# Editing an antibody against an Rrf2 family regulator

The target was an Rrf2 family transcriptional regulator from Planctomycetia, possibly a single domain of it. Its modelled binding site consisted mostly of helices, with a few loop residues.

Target sequence: MTPYGKTAQTAIAAISRLAEMYDPVKRVKLNSAEIAENRKMPQPVVAKVLTILSQAGLVNGSPGPGGGYWLARNPEMVTLYDVVSLFERQEENVSCPFGPHYCGTGPHCPMHFDLLKVREQMISFLRGCSLARFVGWKPGQPATDSHSTRQLPILPMI

Starting antibody Fv: VH: EVQLLESGGGLVQPGGSLRLSCAASGFDFRSSEMGWVRQAPGKGLEWVSSISGSGLRIYYADSVKGRFTISRDNSKNTLYLQMNSLRAEDTAVYYCAKITYLGGGPQFDYWGQGTLVTVSS VL: DIQMTQSPSSLSASVGDRVTITCRASQYIELSLNWYQQKPGKAPKLLIYSLDNLQSGVPSRFSGSGSGTDFTLTISSLQPEDFATYYCQQTKNDIYTFGQGTKVEIK

Here is the predicted structure of the unmutated complex.
């Protein structure tokens, strides 16, 4: 269970692709079609999240032939939470196993506080995981422990 | 060891401006959220502002919104608070604090010693 | 905005007493409550975060409890070093509101 919806998942997929191609010297630009093809996602949805990311100052874009997107900030400075928070209200993501009408209007289920603590740990992961984890990453390459987190990145599978 | 050292406090007239600095060491400043908390003499704690490591997420208390600007220079490991249009009620000790999410929800786990700002005619 | 109301504003107690301090939020904040201790002339010190998690190095005589809007800090057996002012802080929605404080004094 992730603490964010499909739009935030798409945003993570798109910006992490830009982070994979990040080069501080040679600016690598990717358009929405290239990102969508790589991530196996619909181009219109990728384009929409890239616009939002650009408006938030996380990516830059240039129009016209040879245009595309690139990271606006050093990937070490940008967390997954910085991305997710553009699309989600985090305090509303707790899911009750008995449904919202049970915990929302009646006594808390037996797992209510345990689920809140799990949500807190998931958000802590997002805040502690920078885009630097994606720099130079390639499929099939083992995850490293070099950034002091023991958790794997969460990527959209849809 | 985490260290936070505030500076830039002093006496200033109403309507004046002052810039506070907080020098940070002993942790990865670039990835850490930071905040300012103030305490008027003989009064309780009041949160003022916070900023994410990237600077993308910035929040202000209603009492300072529009007059104060939080910023950071990650190359110098320094947090700033630009205070404009100062009022007598802004008189306080201003603390710099580190905000962590390690182990759960947000925690102001390390604090500086504070710097005194006095707004008086 | 979420308002935090502490009670009492001050109390007097003897070494060995059980002390309770309450904090009420103006709206539901779930687990999003911290407790801090402040001694005169010193910066605040984090005691408890996210309702009931003890910060490293904090004695086990400190505990937090409550839910939703009503919260309690308990000191099971007051020690001489516990005479201080205590603050609750709500942390919901990245807006961090403190209660007005509770001063614990020697009787």
């Amino acid at each position: 269970m992730t603490p964010y919806g499909k739009t935030a998942q798409t945003a993570i997929a798109a910006i992490s692709r830009l982070a994979e191609m990040y080069d501080p010297v040679k600016r690598v630009k990717l358009n929405s079609a290239e990102i969508a093809e790589n991530r196996k996602m619909p181009q219109p949805v990728v384009a929409k999240v890239l616009t939002i990311l650009s408006q938030a100052g996380l990516v830059n874009g240039s129009p016209g032939p040879g245009g595309g997107y690139w990271l606006a900030r050093n990937p070490e400075m940008v967390t997954l939470y910085d991305v997710v928070s553009l699309f989600e209200r985090q305090e509303e993501n707790v899911s009750c196993p008995f449904g919202p009408h049970y915990c929302g209007t009646g006594p808390h289920c037996p797992m209510h506080f345990d689920l809140l603590k799990v949500r807190e740990q998931m958000i802590s992961f997002l805040r502690g995981c920078s885009l630097a984890r994606f720099v130079g990453w390639k499929p099939g390459q083992p995850a490293t422990d070099s950034h002091s987190t023991r958790q794997l990145p969460i990527l959209p599978m849809i | 060891e985490v260290q936070l050292l505030e500076s830039g406090g002093g006496l200033v007239q109403p309507g004046g401006s002052l810039r506070l600095s907080c020098a940070a060491s002993g942790f990865d400043f670039r990835s850490s959220e930071m905040g300012w908390v103030r305490q008027a003499p003989g009064k309780g704690l009041e949160w003022v502002s916070s900023i994410s490591g990237s600077g993308l997420r910035i929040y202000y208390a209603d009492s300072v919104k529009g007059r104060f600007t939080i910023s950071r220079d990650n190359s110098k490991n320094t947090l700033y608070l630009q205070m404009n249009s100062l009022r007598a009620e802004d008189t306080a000790v201003y603390y710099c604090a580190k905000i962590t999410y390690l182990g759960g929800g947000p925690q102001f786990d390390y604090w500086g010693q504070g710097t005194l700002v006095t707004v008086s005619s | 905005d979420i308002q935090m109301t502490q009670s009492p504003s001050s109390l007097s107690a003897s070494v060995g007493d059980r002390v309770t301090i309450t904090c009420r939020a103006s709206q539901y904040i779930e687990l999003s409550l911290n407790w801090y201790q402040q001694k005169p002339g010193k910066a605040p010190k984090l005691l408890i975060y996210s309702l009931d998690n003890l910060q490293s190095g904090v004695p086990s005589r400190f505990s937090g409890s409550g839910s939703g809007t009503d919260f309690t800090l308990t000191i099971s057996s007051l020690q001489p070093e516990d005479f201080a002012t205590y603050y609750c802080q709500q942390t919901k929605n990245d807006i961090y509101t403190f209660g007005q404080g509770t001063k614990v004094e020697i009787k």

Every structure and outcome here reflects a computed view of the interface, and none was measured in a laboratory. Binder residues are marked HC (heavy chain) or LC (light chain) and numbered sequentially along each chain; unmarked residues belong to the target. Each trial began from the working design, the best one so far.

## Trial 1

The edit was LC leucine 31 to isoleucine, in CDR-L1. The starting design had no reliable pose from which to read the leucine's contacts. The variant was predicted to bind more strongly and became the working design.

LC Ile31 lay against Phe113, Leu116, Lys117 and Glu120. Isoleucine branches closer to the backbone than leucine, a shape that may have suited this helical patch.

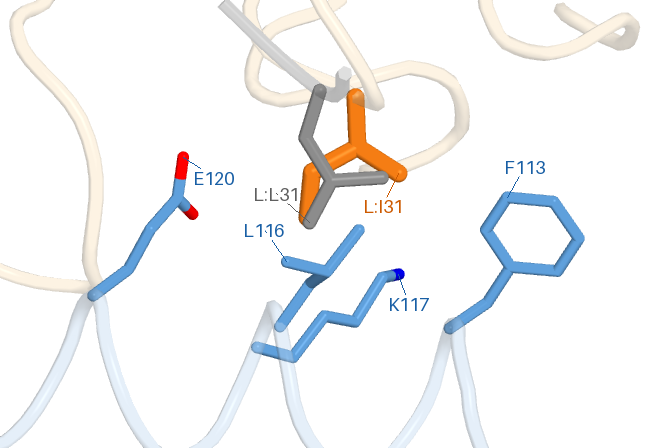
LC leucine 31 (gray) to isoleucine (orange), with target Phe113, Leu116, Lys117 and Glu120 in blue. In every panel, a dashed line is a polar contact in that particular model; the text follows the consensus of the predictions, so the two can differ.

## Trial 2

HC glycine 103 to proline changed a CDR-H3 residue whose backbone hydrogen-bonded to Gln121. Predicted affinity decreased sharply relative to the working design, and the edit was dropped.

The antibody could no longer be placed reliably. Proline restricts the backbone, which may have unsettled the loop in this particular sequence context.

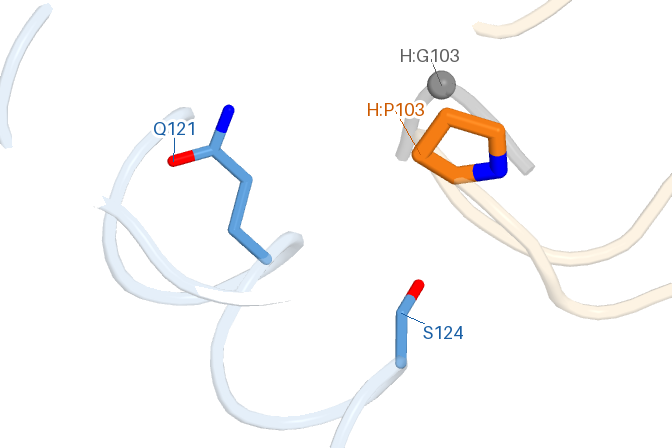
HC glycine 103 to proline, near Gln121 and Ser124.

## Trial 3

HC isoleucine 99 to alanine, at a CDR-H3 position without stable target contact, accompanied LC isoleucine 31 to leucine, at the patch around Leu116. The pair was expected to lower affinity greatly and was discarded.

No dependable pose remained. Undoing the first edit was a plausible cause, although the alanine's effect was not isolated.

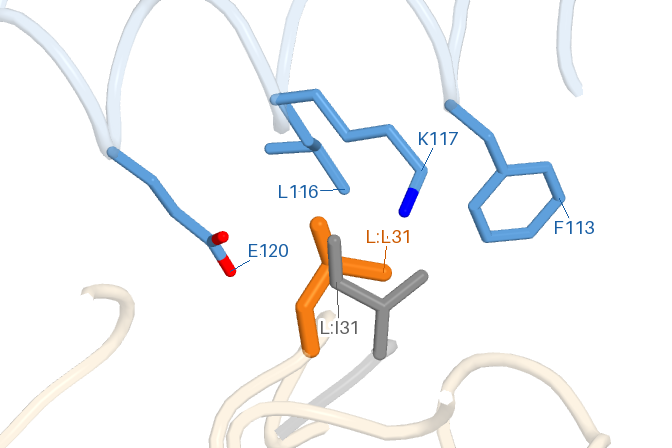
LC isoleucine 31 to leucine, with Phe113, Leu116, Lys117 and Glu120.

## Trial 4

HC glycine 53 to arginine added a long side chain in CDR-H2, where the glycine had made no lasting contact. With this edit, predicted binding got better, and it was kept.

HC Arg53 rested on Met77 and Thr79 and hydrogen-bonded to the backbone of Arg127. Its length probably let it reach a surface that glycine could not.

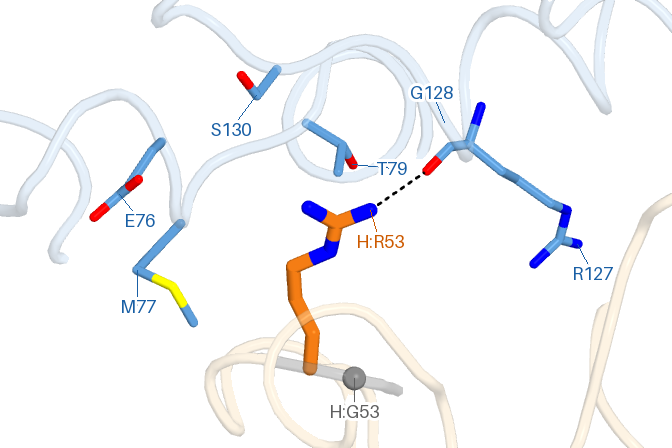
HC glycine 53 to arginine, with Met77, Thr79 and Arg127.

## Trial 5

This trial evaluated HC glycine 104 to lysine and HC glycine 105 to aspartate, in CDR-H3. The first glycine grazed Glu120 and Ser124; the second made a backbone hydrogen bond to Glu120. The variant was predicted to bind far more weakly and was set aside.

Its placement was uncertain. Charged side chains may have crowded the helix or disfavored a turn that relied on glycine's flexibility.

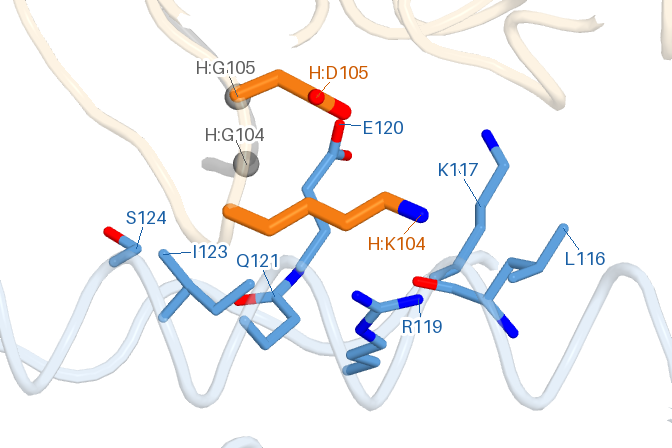
HC glycine 104 to lysine and HC glycine 105 to aspartate, overlaid on the earlier pose near Glu120 and Ser124.

## Trial 6

HC arginine 57 to proline came with HC glycine 103 to serine. The CDR-H2 arginine lay against Tyr81 and formed a salt bridge with Asp82, despite the nearby positive charge of Arg127; the glycine brushed Gln121. Computed affinity decreased steeply, and neither edit was kept.

No clear binding mode emerged. Losing the salt bridge and constraining CDR-H2 could explain this, though the serine may have contributed.

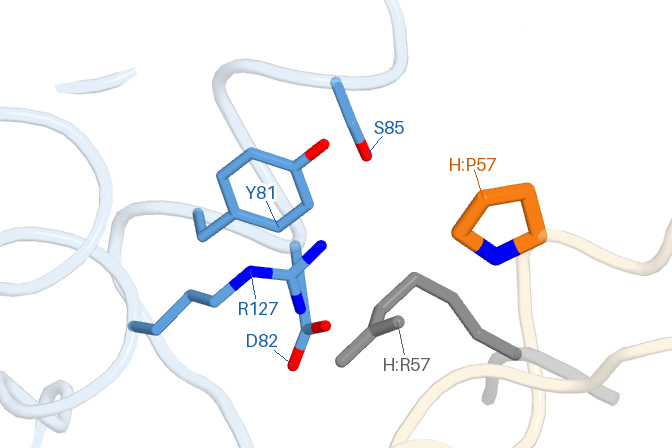
HC arginine 57 to proline, with Tyr81, Asp82 and Arg127.

## Trial 7

HC arginine 30 to serine replaced a CDR-H1 salt-bridge partner of Glu76, while HC arginine 53 to glycine removed the side chain touching Met77, Thr79 and Arg127. These edits were expected to lower affinity and were dropped.

Neither new residue held a target contact. HC Ser54 gained a hydrogen bond to Asp82, apparently too little to replace both arginines.

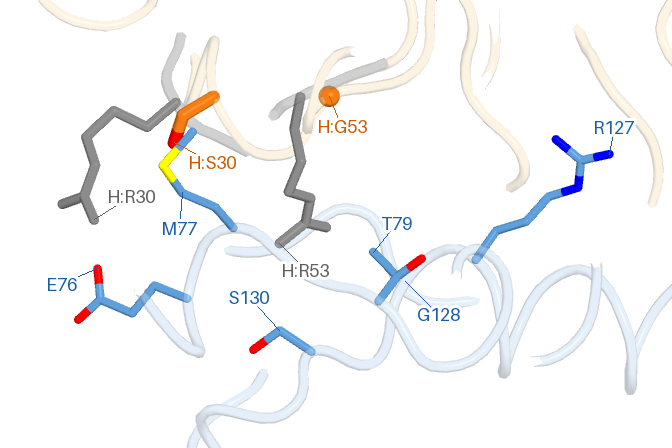
HC arginine 53 to glycine and HC arginine 30 to serine, with Glu76, Met77 and Thr79.

## Trial 8

The edits were HC glutamate 33 to tyrosine, in CDR-H1, and LC glutamate 30 to valine, in CDR-L1. The glutamates formed salt bridges with Arg127 and Arg119 respectively, and the latter also touched Leu116. Here, modelled binding got much worse, so the working design stood.

The variant had no trustworthy pose. Neutral replacements probably left both target arginines less well compensated, but their separate costs were unknown.

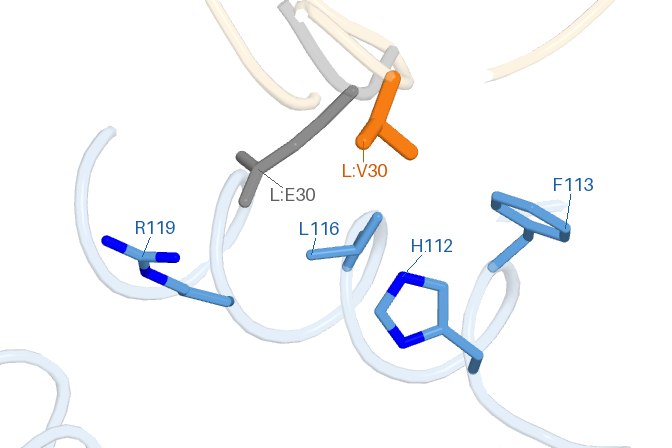
LC glutamate 30 to valine, overlaid on the earlier pose near Leu116 and Arg119.

## Trial 9

This trial evaluated HC leucine 56 to phenylalanine with HC glycine 103 to proline. The CDR-H2 leucine contacted Leu58, Arg73, Val78 and Asp82, and the glycine skimmed Gln121. The variant was predicted to bind more strongly, and both edits were carried forward.

HC Phe56 exchanged Val78 for Ala56 and Leu86, suggesting that its ring covered this largely hydrophobic patch better. HC Pro103 still only skimmed Gln121. HC Leu102 and HC Gly104 gained contacts with Ser124, and HC Arg53 bonded to the Glu76 backbone, while LC Ser67 left Phe113. Proline had fared poorly in trial 2, so its effect may have depended on the surrounding edits.

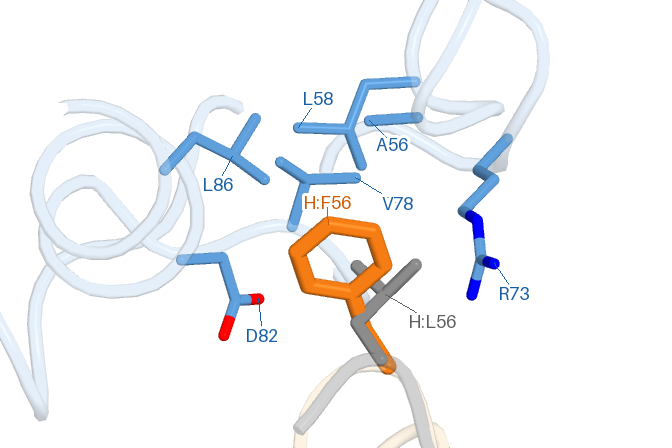
HC leucine 56 to phenylalanine, with Ala56, Leu58, Arg73 and Leu86.

## Trial 10

HC serine 54 to valine was paired with HC glycine 104 to aspartate. The CDR-H2 serine touched Met77 and hydrogen-bonded to its backbone; the glycine's backbone bonded to Ser124. Predicted affinity decreased greatly, and the pair was rejected.

The complex became poorly defined. Valine lacks serine's hydroxyl, and aspartate may have been repelled by Glu120, so either could have mattered.

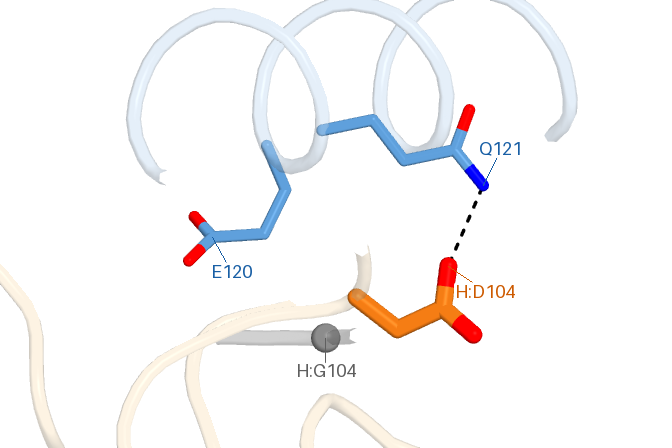
HC glycine 104 to aspartate, near Glu120 and Gln121.

## Trial 11

HC phenylalanine 56 to aspartate and HC arginine 57 to serine replaced the ring on the Leu58 patch and the partner of Tyr81 and Asp82. They were expected to lower affinity severely and were not retained.

No reliable pose was found. Adding an acid near Asp82 while removing its positive partner probably compounded the loss of hydrophobic packing.

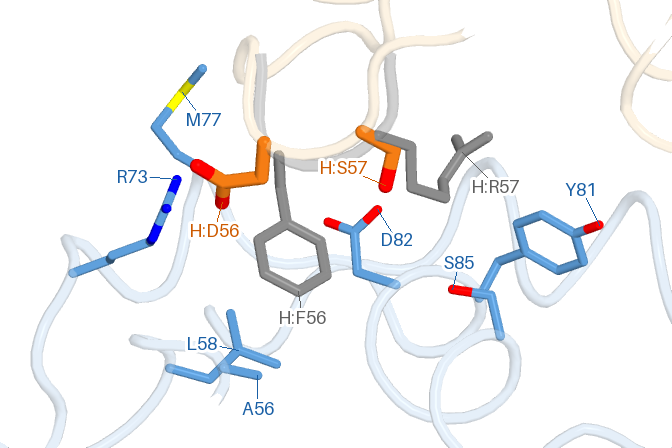
HC phenylalanine 56 to aspartate and HC arginine 57 to serine, overlaid on the earlier pose near Leu58, Tyr81 and Asp82.

## Trial 12

HC glycine 104 to lysine accompanied LC aspartate 94 to glutamine. The glycine's backbone bonded to Ser124. The CDR-L3 aspartate touched and hydrogen-bonded to Tyr81 and formed a salt bridge with Arg127. For this pair, predicted binding got far worse, and both were dropped.

The new contacts could not be established. Lost charge pairing, crowding in CDR-H3, or both may have been responsible.

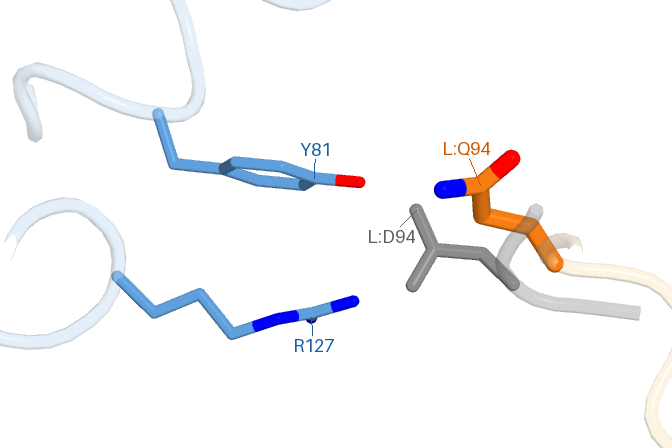
LC aspartate 94 to glutamine, overlaid on the earlier pose near Tyr81 and Arg127.

## Trial 13

This trial evaluated HC aspartate 109 to alanine, in CDR-H3, and LC serine 32 to lysine, in CDR-L1. Neither original residue consistently touched the target. The variant was predicted to bind more strongly and became the working design.

LC Lys32 leaned on Glu120 and formed a salt bridge with it, despite lying near Arg119; HC Ala109 made no stable contact. LC Tyr28 reached His108, LC Glu30 approached the like-charged Glu120, and CDR-H3 rearranged its backbone hydrogen bonds. The salt bridge was a plausible benefit, although an indirect effect of the alanine remained possible.

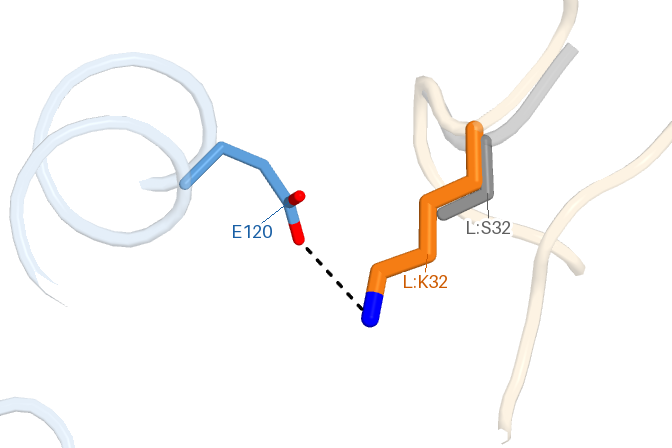
LC serine 32 to lysine, beside Glu120.

## Trial 14

LC aspartate 94 to tyrosine changed the residue that engaged Tyr81 and Arg127. Computed affinity decreased sharply against the working design, so the aspartate stayed.

LC Tyr94 hydrogen-bonded to Tyr81, Glu88 and Arg127 and lay against Tyr81 and Arg127. However, the salt bridge disappeared, HC Arg53 left Met77, and HC Tyr101 left Gly128. Extra hydrogen bonds apparently could not substitute for a compact, negative side chain.

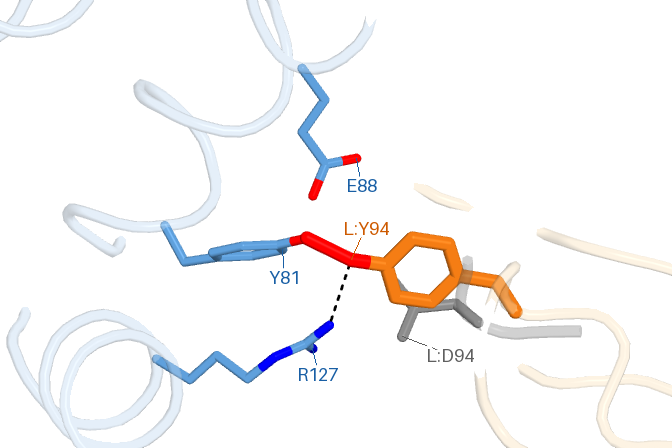
LC aspartate 94 to tyrosine, with Tyr81, Glu88 and Arg127.

## Trial 15

HC tyrosine 101 to leucine came with LC tyrosine 96 to alanine. The CDR-H3 tyrosine contacted Ser124, Arg127 and Gly128, while the CDR-L3 tyrosine only grazed Arg127. The pair was expected to raise affinity and was kept.

HC Leu101 retained a backbone hydrogen bond to Ser124 and the contacts with Arg127 and Gly128; LC Ala96 had no lasting contact. HC Pro103 settled against Glu120 and Gln121, and the HC Gly104 backbone bonded to Glu120, while some contacts with Ser124 and His108 vanished. Smaller side chains may have let CDR-H3 reseat, but neither edit was tested alone.

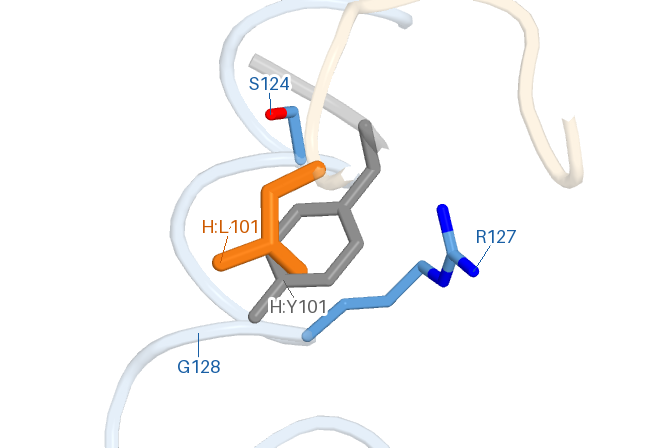
HC tyrosine 101 to leucine, with Ser124, Arg127 and Gly128.

## What the predictions favored

The design from trial 15 was the best overall, with a confidently modelled interface and far better predicted binding than the start.

Final sequence: VH: EVQLLESGGGLVQPGGSLRLSCAASGFDFRSSEMGWVRQAPGKGLEWVSSISRSGFRIYYADSVKGRFTISRDNSKNTLYLQMNSLRAEDTAVYYCAKITLLPGGPQFAYWGQGTLVTVSS VL: DIQMTQSPSSLSASVGDRVTITCRASQYIEIKLNWYQQKPGKAPKLLIYSLDNLQSGVPSRFSGSGSGTDFTLTISSLQPEDFATYYCQQTKNDIATFGQGTKVEIK

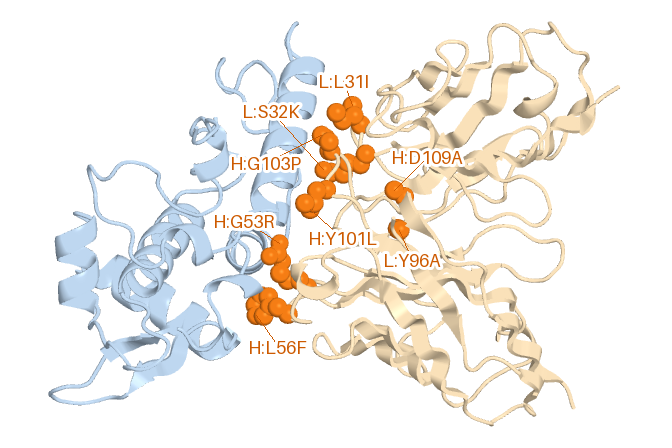
The final complex, with the target pale blue, the binder pale orange and side chains differing from the start as orange spheres.

The predictions favored hydrophobic side chains on two patches: LC Ile31 beside Leu116, and HC Phe56 over Ala56, Leu58 and Leu86. They also favored the long HC Arg53 across Met77 and Thr79. Of these, LC Ile31 and HC Arg53 were supported by single edits.

Around them, the preferred design matched charges: HC Arg30 with Glu76, HC Arg57 with Asp82, HC Glu33 with Arg127, LC Glu30 with Arg119, LC Lys32 with Glu120, and LC Asp52 with Lys117. A small acid was favored at LC position 94 beside Tyr81, although its salt bridge was absent from the final model. In CDR-H3, HC Leu101, HC Pro103 and HC Gly104 followed the helix from Glu120 to Gly128.

The predictions argued against removing the charged partners that were tested, placing an acid at HC position 56, enlarging LC Asp94, or putting charges at HC positions 104 and 105. Most of those warnings came from paired edits, so the cost of each individual change remained uncertain.